A helical minibinder on the surface of RimM

Our starting design is a 68-residue minibinder with three helices, lying across strands and loops of the ribosome maturation factor RimM from Lachnospiraceae. Every structure and outcome here is a model's prediction, untested by experiment.

The target sequence is: MIEELRIGIIGKAHGLKGELKVFPTTEDPKRFSSLKEVILKKEEDGLFARKDREVREVSSVRFHKDMVLLQLKGIDTIEKAEQYRNFSIFVKREDAIPLEEGEHYLGDYLGMQVFVEERESIGHISDIMETGANLVFVVRGGEKEYLIPHVPSIVYAVRDNEVHIHAIPGLLEL

The starting binder is: MSEDEREAESLLYLSIATSALRYARRLKREGGGERTEHRIRLAEGFLENLIPNMPEEARDEFYRRFFQ

The binder's first helix begins with E3, D4 and E7 paired with the target's K12 and K21, then lays L11, L12, Y13 and I16 along a largely hydrophobic stretch that includes F23, P149, I154 and I168. The second helix covers the target's E145, L147 and the loop around G170, while the third reaches the acidic loop carrying E43 and D45. Each step mutates the binder and is compared with the parent sequence, the best design up to that point.

We begin with H38Y+N53R, both in the second helix, and the result is a predicted loss. In the parent, H38 hydrogen bonds to the target's E145 and N53 rests against its P169 and G170. Both replacements are larger and may fit poorly, but the mutant has no reliable placement on the target, so we cannot single out either. The parent stays.

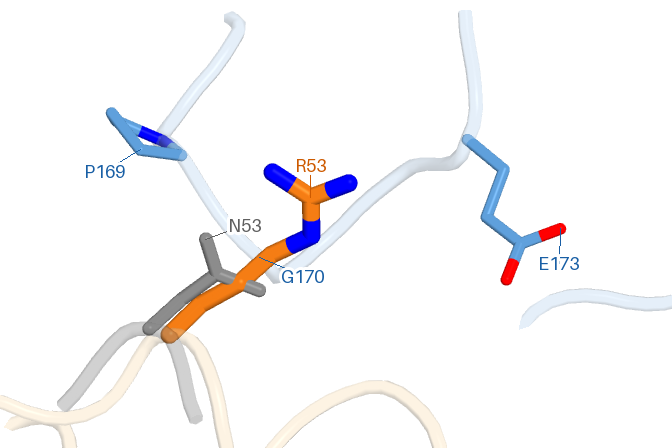
The binder's N53R beside the target's P169, G170 and E173, with the old side chain gray, the new one orange and target residues blue. Only one of the repeated predictions is pictured each time, with dashes for its possible hydrogen bonds; the text counts only contacts that most of the models share.

Next is D4E, near the start of the first helix, which is computed to be about neutral. The aspartate forms a salt bridge with the target's K21 and touches M67; the longer glutamate hydrogen bonds to the target's H64 instead. This end of the helix seems able to trade one polar partner for another. We keep D4.

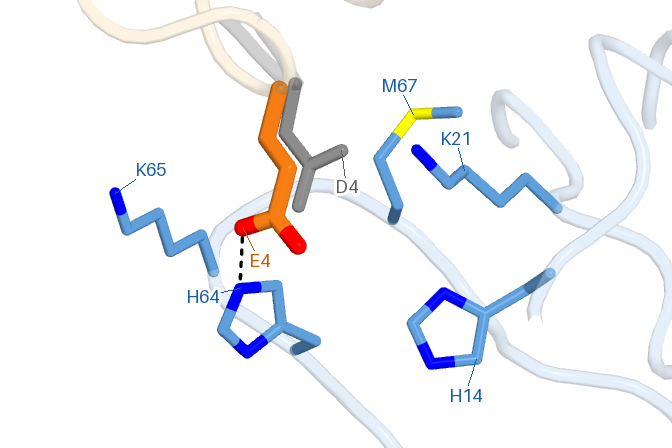
D4E with the target's K21, H64 and M67.

F66W, in the third helix, is computed to be favorable. The phenylalanine lies against the target's D45 and G46, and the tryptophan extends that contact to E43. Its broader ring may cover the loop better, although a salt bridge also appears elsewhere, between the binder's E57 and the target's R85. W66 joins the parent sequence.

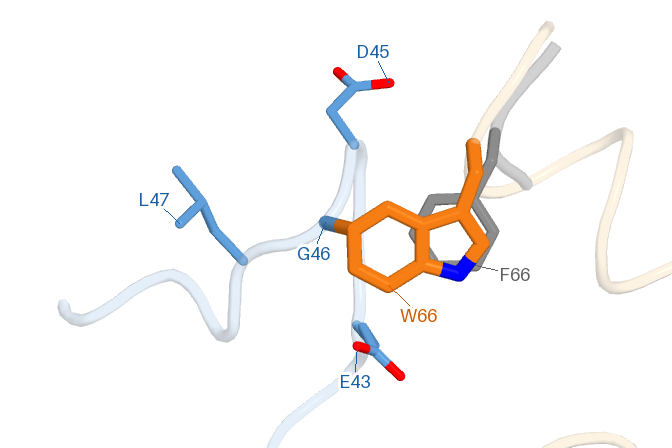
F66W with the target's E43, D45 and G46.

Back in the first helix, L12Y+Y13E gives a predicted loss. L12 sits against the target's I154 and I168, while Y13 leans on I168 and hydrogen bonds to the backbone of P169. The mutant cannot be placed with confidence. A bulkier ring and a negative charge both seem poor matches for this nonpolar patch, though either could be responsible. Neither is kept.

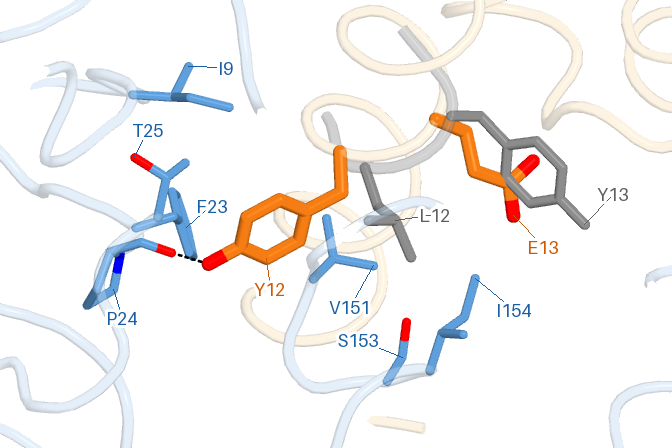
L12Y+Y13E with target residues including F23, V151, S153 and I154.

The following step, A8F in the same helix, is computed to be unfavorable. The alanine touches the target's F23, and the phenylalanine keeps that contact while also reaching S153. The contacts alone do not explain the loss; perhaps so large a ring disturbs how the helix settles. The alanine remains.

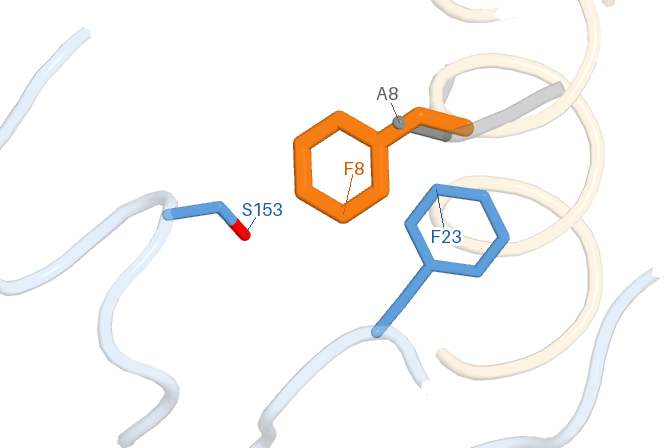
A8F with the target's F23 and S153.

With L42Y+W66L, in the second and third helices, we see a large predicted loss. The parent's L42 fits against the target's E145 and L147, and W66 covers the acidic loop. The tyrosine could crowd its site, or the leucine could leave the loop poorly covered. With no dependable model of the complex these remain guesses, and both mutations are dropped.

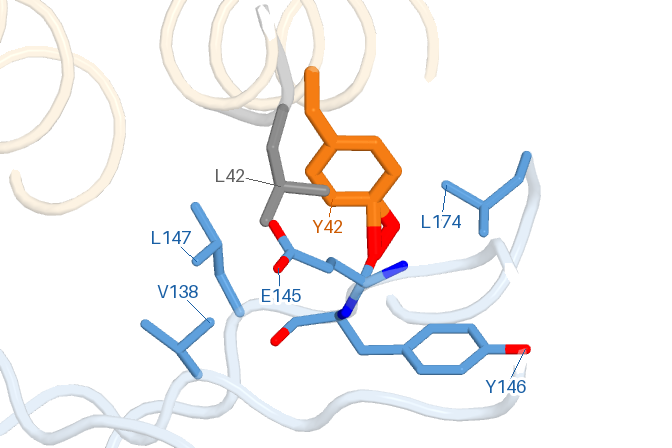
L42Y with the target's V138, E145 and L147.

Now take R39K, in the second helix, which is computed to be unfavorable. In this parent the arginine makes a salt bridge with the target's E145, whereas the lysine variant finds no convincing position on the target. Both residues are positive, so the difference may lie in arginine's longer reach and its ability to donate several hydrogen bonds at once. R39 stays.

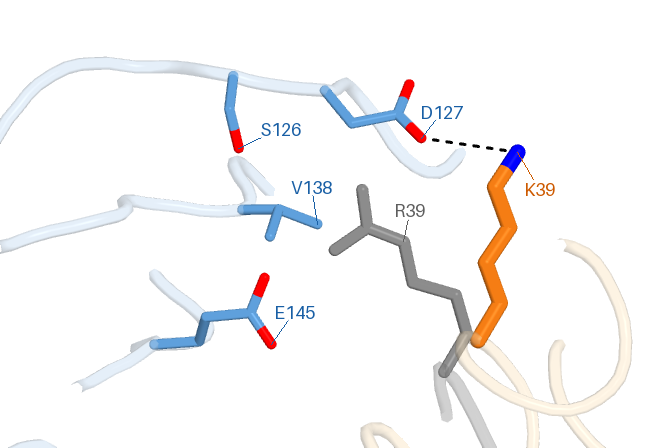
R39K with the target's D127, V138 and E145.

One turn along the binder's helix, A43R brings a large predicted loss. The alanine only grazes the target's L147, and with arginine the arrangement of the complex becomes uncertain. A plausible reading is that a long, charged side chain is costly to bury against a hydrophobic surface. The parent is unchanged.

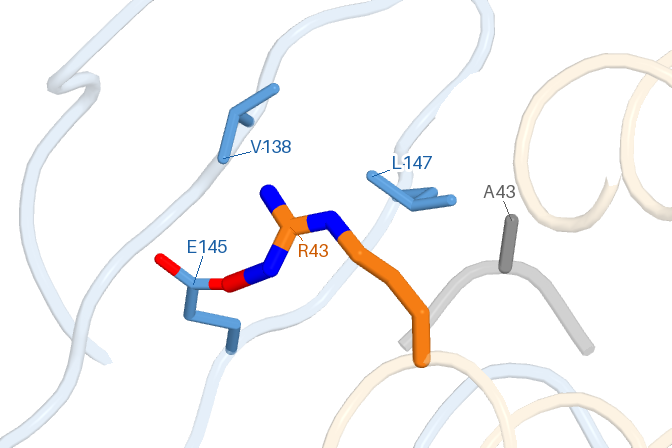
The binder's A43R with the target's V138, E145 and L147.

The pair S19Y+R65V, in the first and third helices, is computed to be unfavorable. S19 touches the target's T131 and hydrogen bonds to N134, while R65 pairs with the target's E43 and bonds to the backbone of N86. Tyrosine may be too big for its site, and valine cannot make arginine's polar contacts. The mutant's placement is too uncertain to tell which matters, and we set it aside.

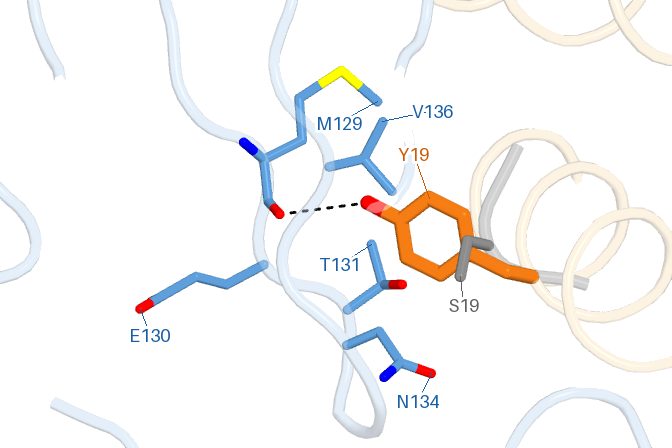
S19Y with the target's M129, T131 and N134.

At those same positions, S19P+R65A produces a large predicted gain. Proline gives up the serine's contacts and rests on the target's A133. Alanine loses the salt bridge but touches the target's E44, and its backbone hydrogen bonds to that of D45. Elsewhere, the binder's I16 gains the target's V151, while F46 and L50 leave L171 and G170. Proline often bends a helix, so the binder may have reseated itself, but this step alone cannot divide the credit. Both mutations go forward.

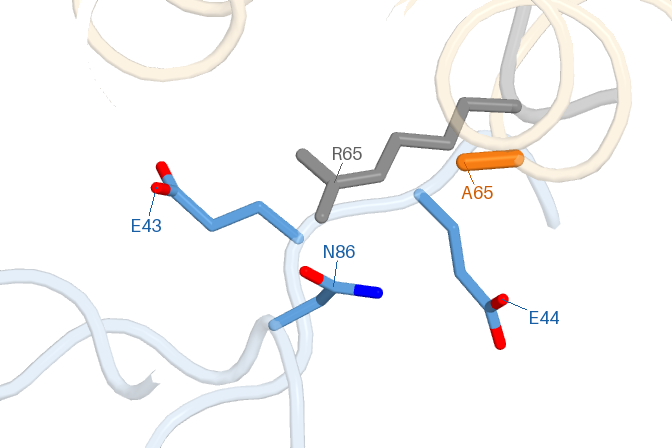
R65A with the target's E43, E44 and N86.

On this new parent, W66F makes no appreciable predicted difference. The phenylalanine keeps the tryptophan's contacts with the target's E44 and D45 and gives up E43. The earlier advantage of tryptophan thus appears to depend on the rest of the design, and here either ring serves. W66 is retained.

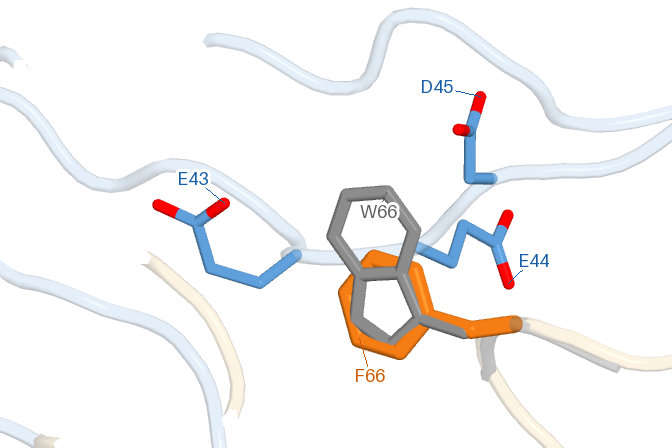
W66F with the target's E43, E44 and D45.

Then comes A8V, in the first helix, with an essentially unchanged prediction. Valine touches the target's F23, as alanine does, and adds M67. Taken with A8F, this suggests room for a small branched side chain but not for a ring, and it shows that an extra contact need not help. We stay with A8.

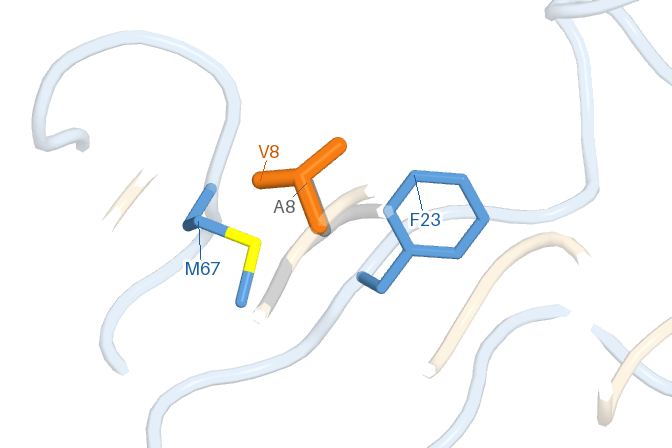
A8V with the target's F23 and M67.

Returning to the third helix, A65R is computed to be favorable. The alanine's contacts with the target's E44 and D45 give way to a hydrogen bond from arginine to the backbone of E43, and the binder's E61 now bonds to the target's N86. A long, positive side chain plausibly suits this acidic loop, even without the original salt bridge. R65 enters the parent, which now differs from the design before S19P+R65A only by the proline. That isolates S19P as the source of the earlier predicted gain.

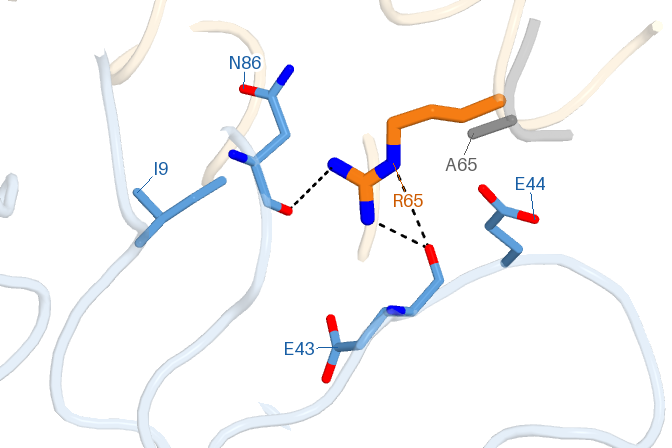
A65R with the target's E43, E44 and N86.

In the binder's second helix, A43L yields a predicted gain. Where alanine hardly reaches the target's L147, leucine nestles against both L147 and M129, and the neighboring binder residue L42 also meets M129. The site evidently has space, so the trouble with arginine, tried on an earlier parent, more likely came from its charge or length. A nonpolar side chain of moderate size seems to fill the gap. The leucine is carried forward.

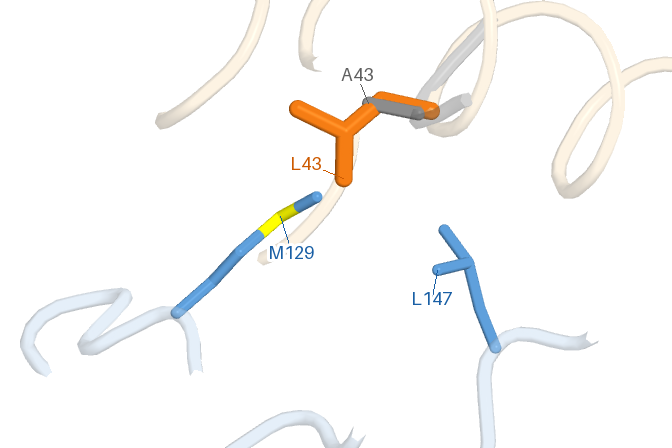
The binder's A43L with the target's M129 and L147.

For S15T, in the first helix, the computed outcome is about even. Both residues make a backbone hydrogen bond with the target's R6, and threonine also touches F23. Its extra methyl group appears to be tolerated without adding much, so the serine stays.

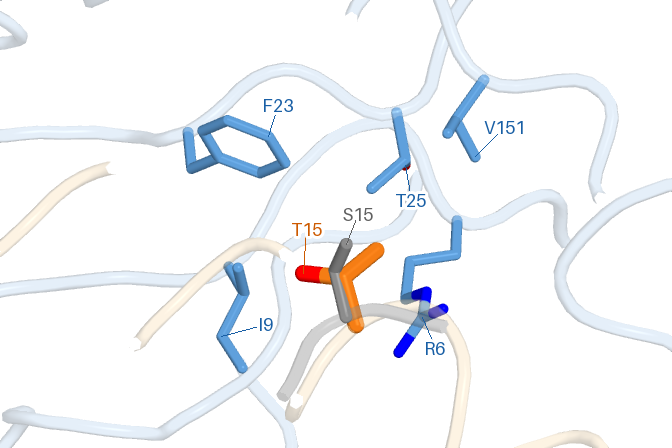
S15T with the target's R6, I9 and F23.

Further along that helix, P19N registers as neither a predicted gain nor a loss. Asparagine keeps the proline's contact with the target's A133 and hydrogen bonds to T131 and N134, while the binder's I16 slips away from V151 and I154. New polar bonds may be offsetting lost hydrophobic contact. A proline bend therefore seems not to be essential, and since serine also bonded to N134, the contacts do not fully explain why it fared worse. P19 is kept.

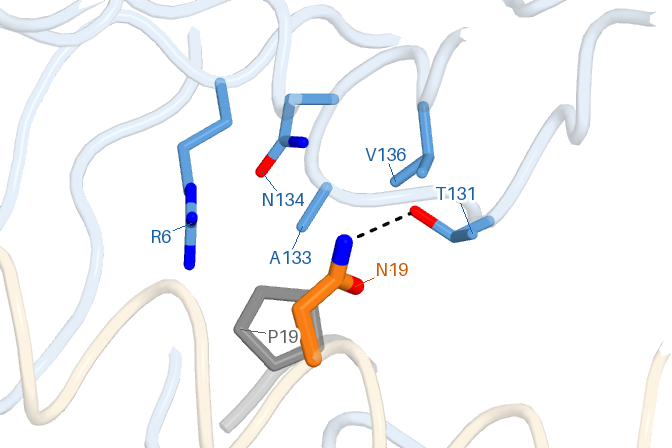
P19N with the target's T131, A133 and N134.

The best design overall carries S19P+A43L+F66W, with R65 as it began. It is a large predicted gain over the start, and its interface is modelled with confidence.

Its sequence is: MSEDEREAESLLYLSIATPALRYARRLKREGGGERTEHRIRLLEGFLENLIPNMPEEARDEFYRRWFQ

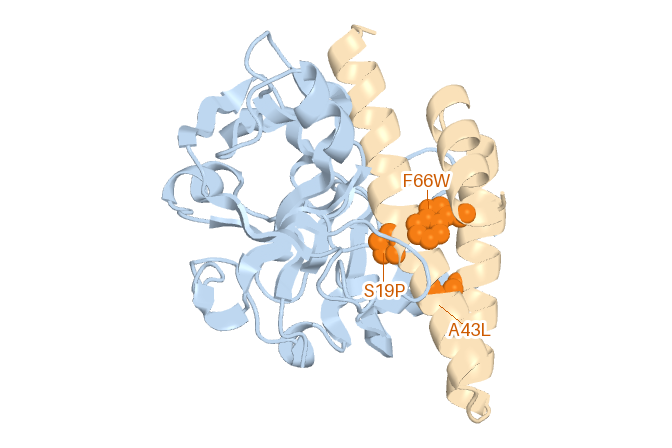
The final complex, with the target pale blue, the binder pale orange and the side chains that differ from the start as orange spheres.

So what does this target want? The predictions favor a hydrophobic center, with the binder's L11 on the target's F23, and L12, Y13 and I16 across P149, V151, I154 and I168. Beside it, the binder's L42, L43 and F46 cover the surface around M129 and L147, where leucine at binder position 43 improves on alanine. Binder position 19, facing the target's A133 loop, does well with proline or asparagine.

Around that center, the predictions favor complementary polar groups: acidic binder residues at 4 and 7 near the target's K12 and K21, arginine at 39 by D127 and E145, and arginine at 65 with an aromatic ring at 66 against the acidic loop. Binder positions 8 and 15 accept modest changes among small side chains. The mutations to avoid are phenylalanine at 8, lysine at 39 and especially arginine at 43. Tyrosine at 12, 19, 38 or 42 also calls for caution, although each lost only in company with another mutation.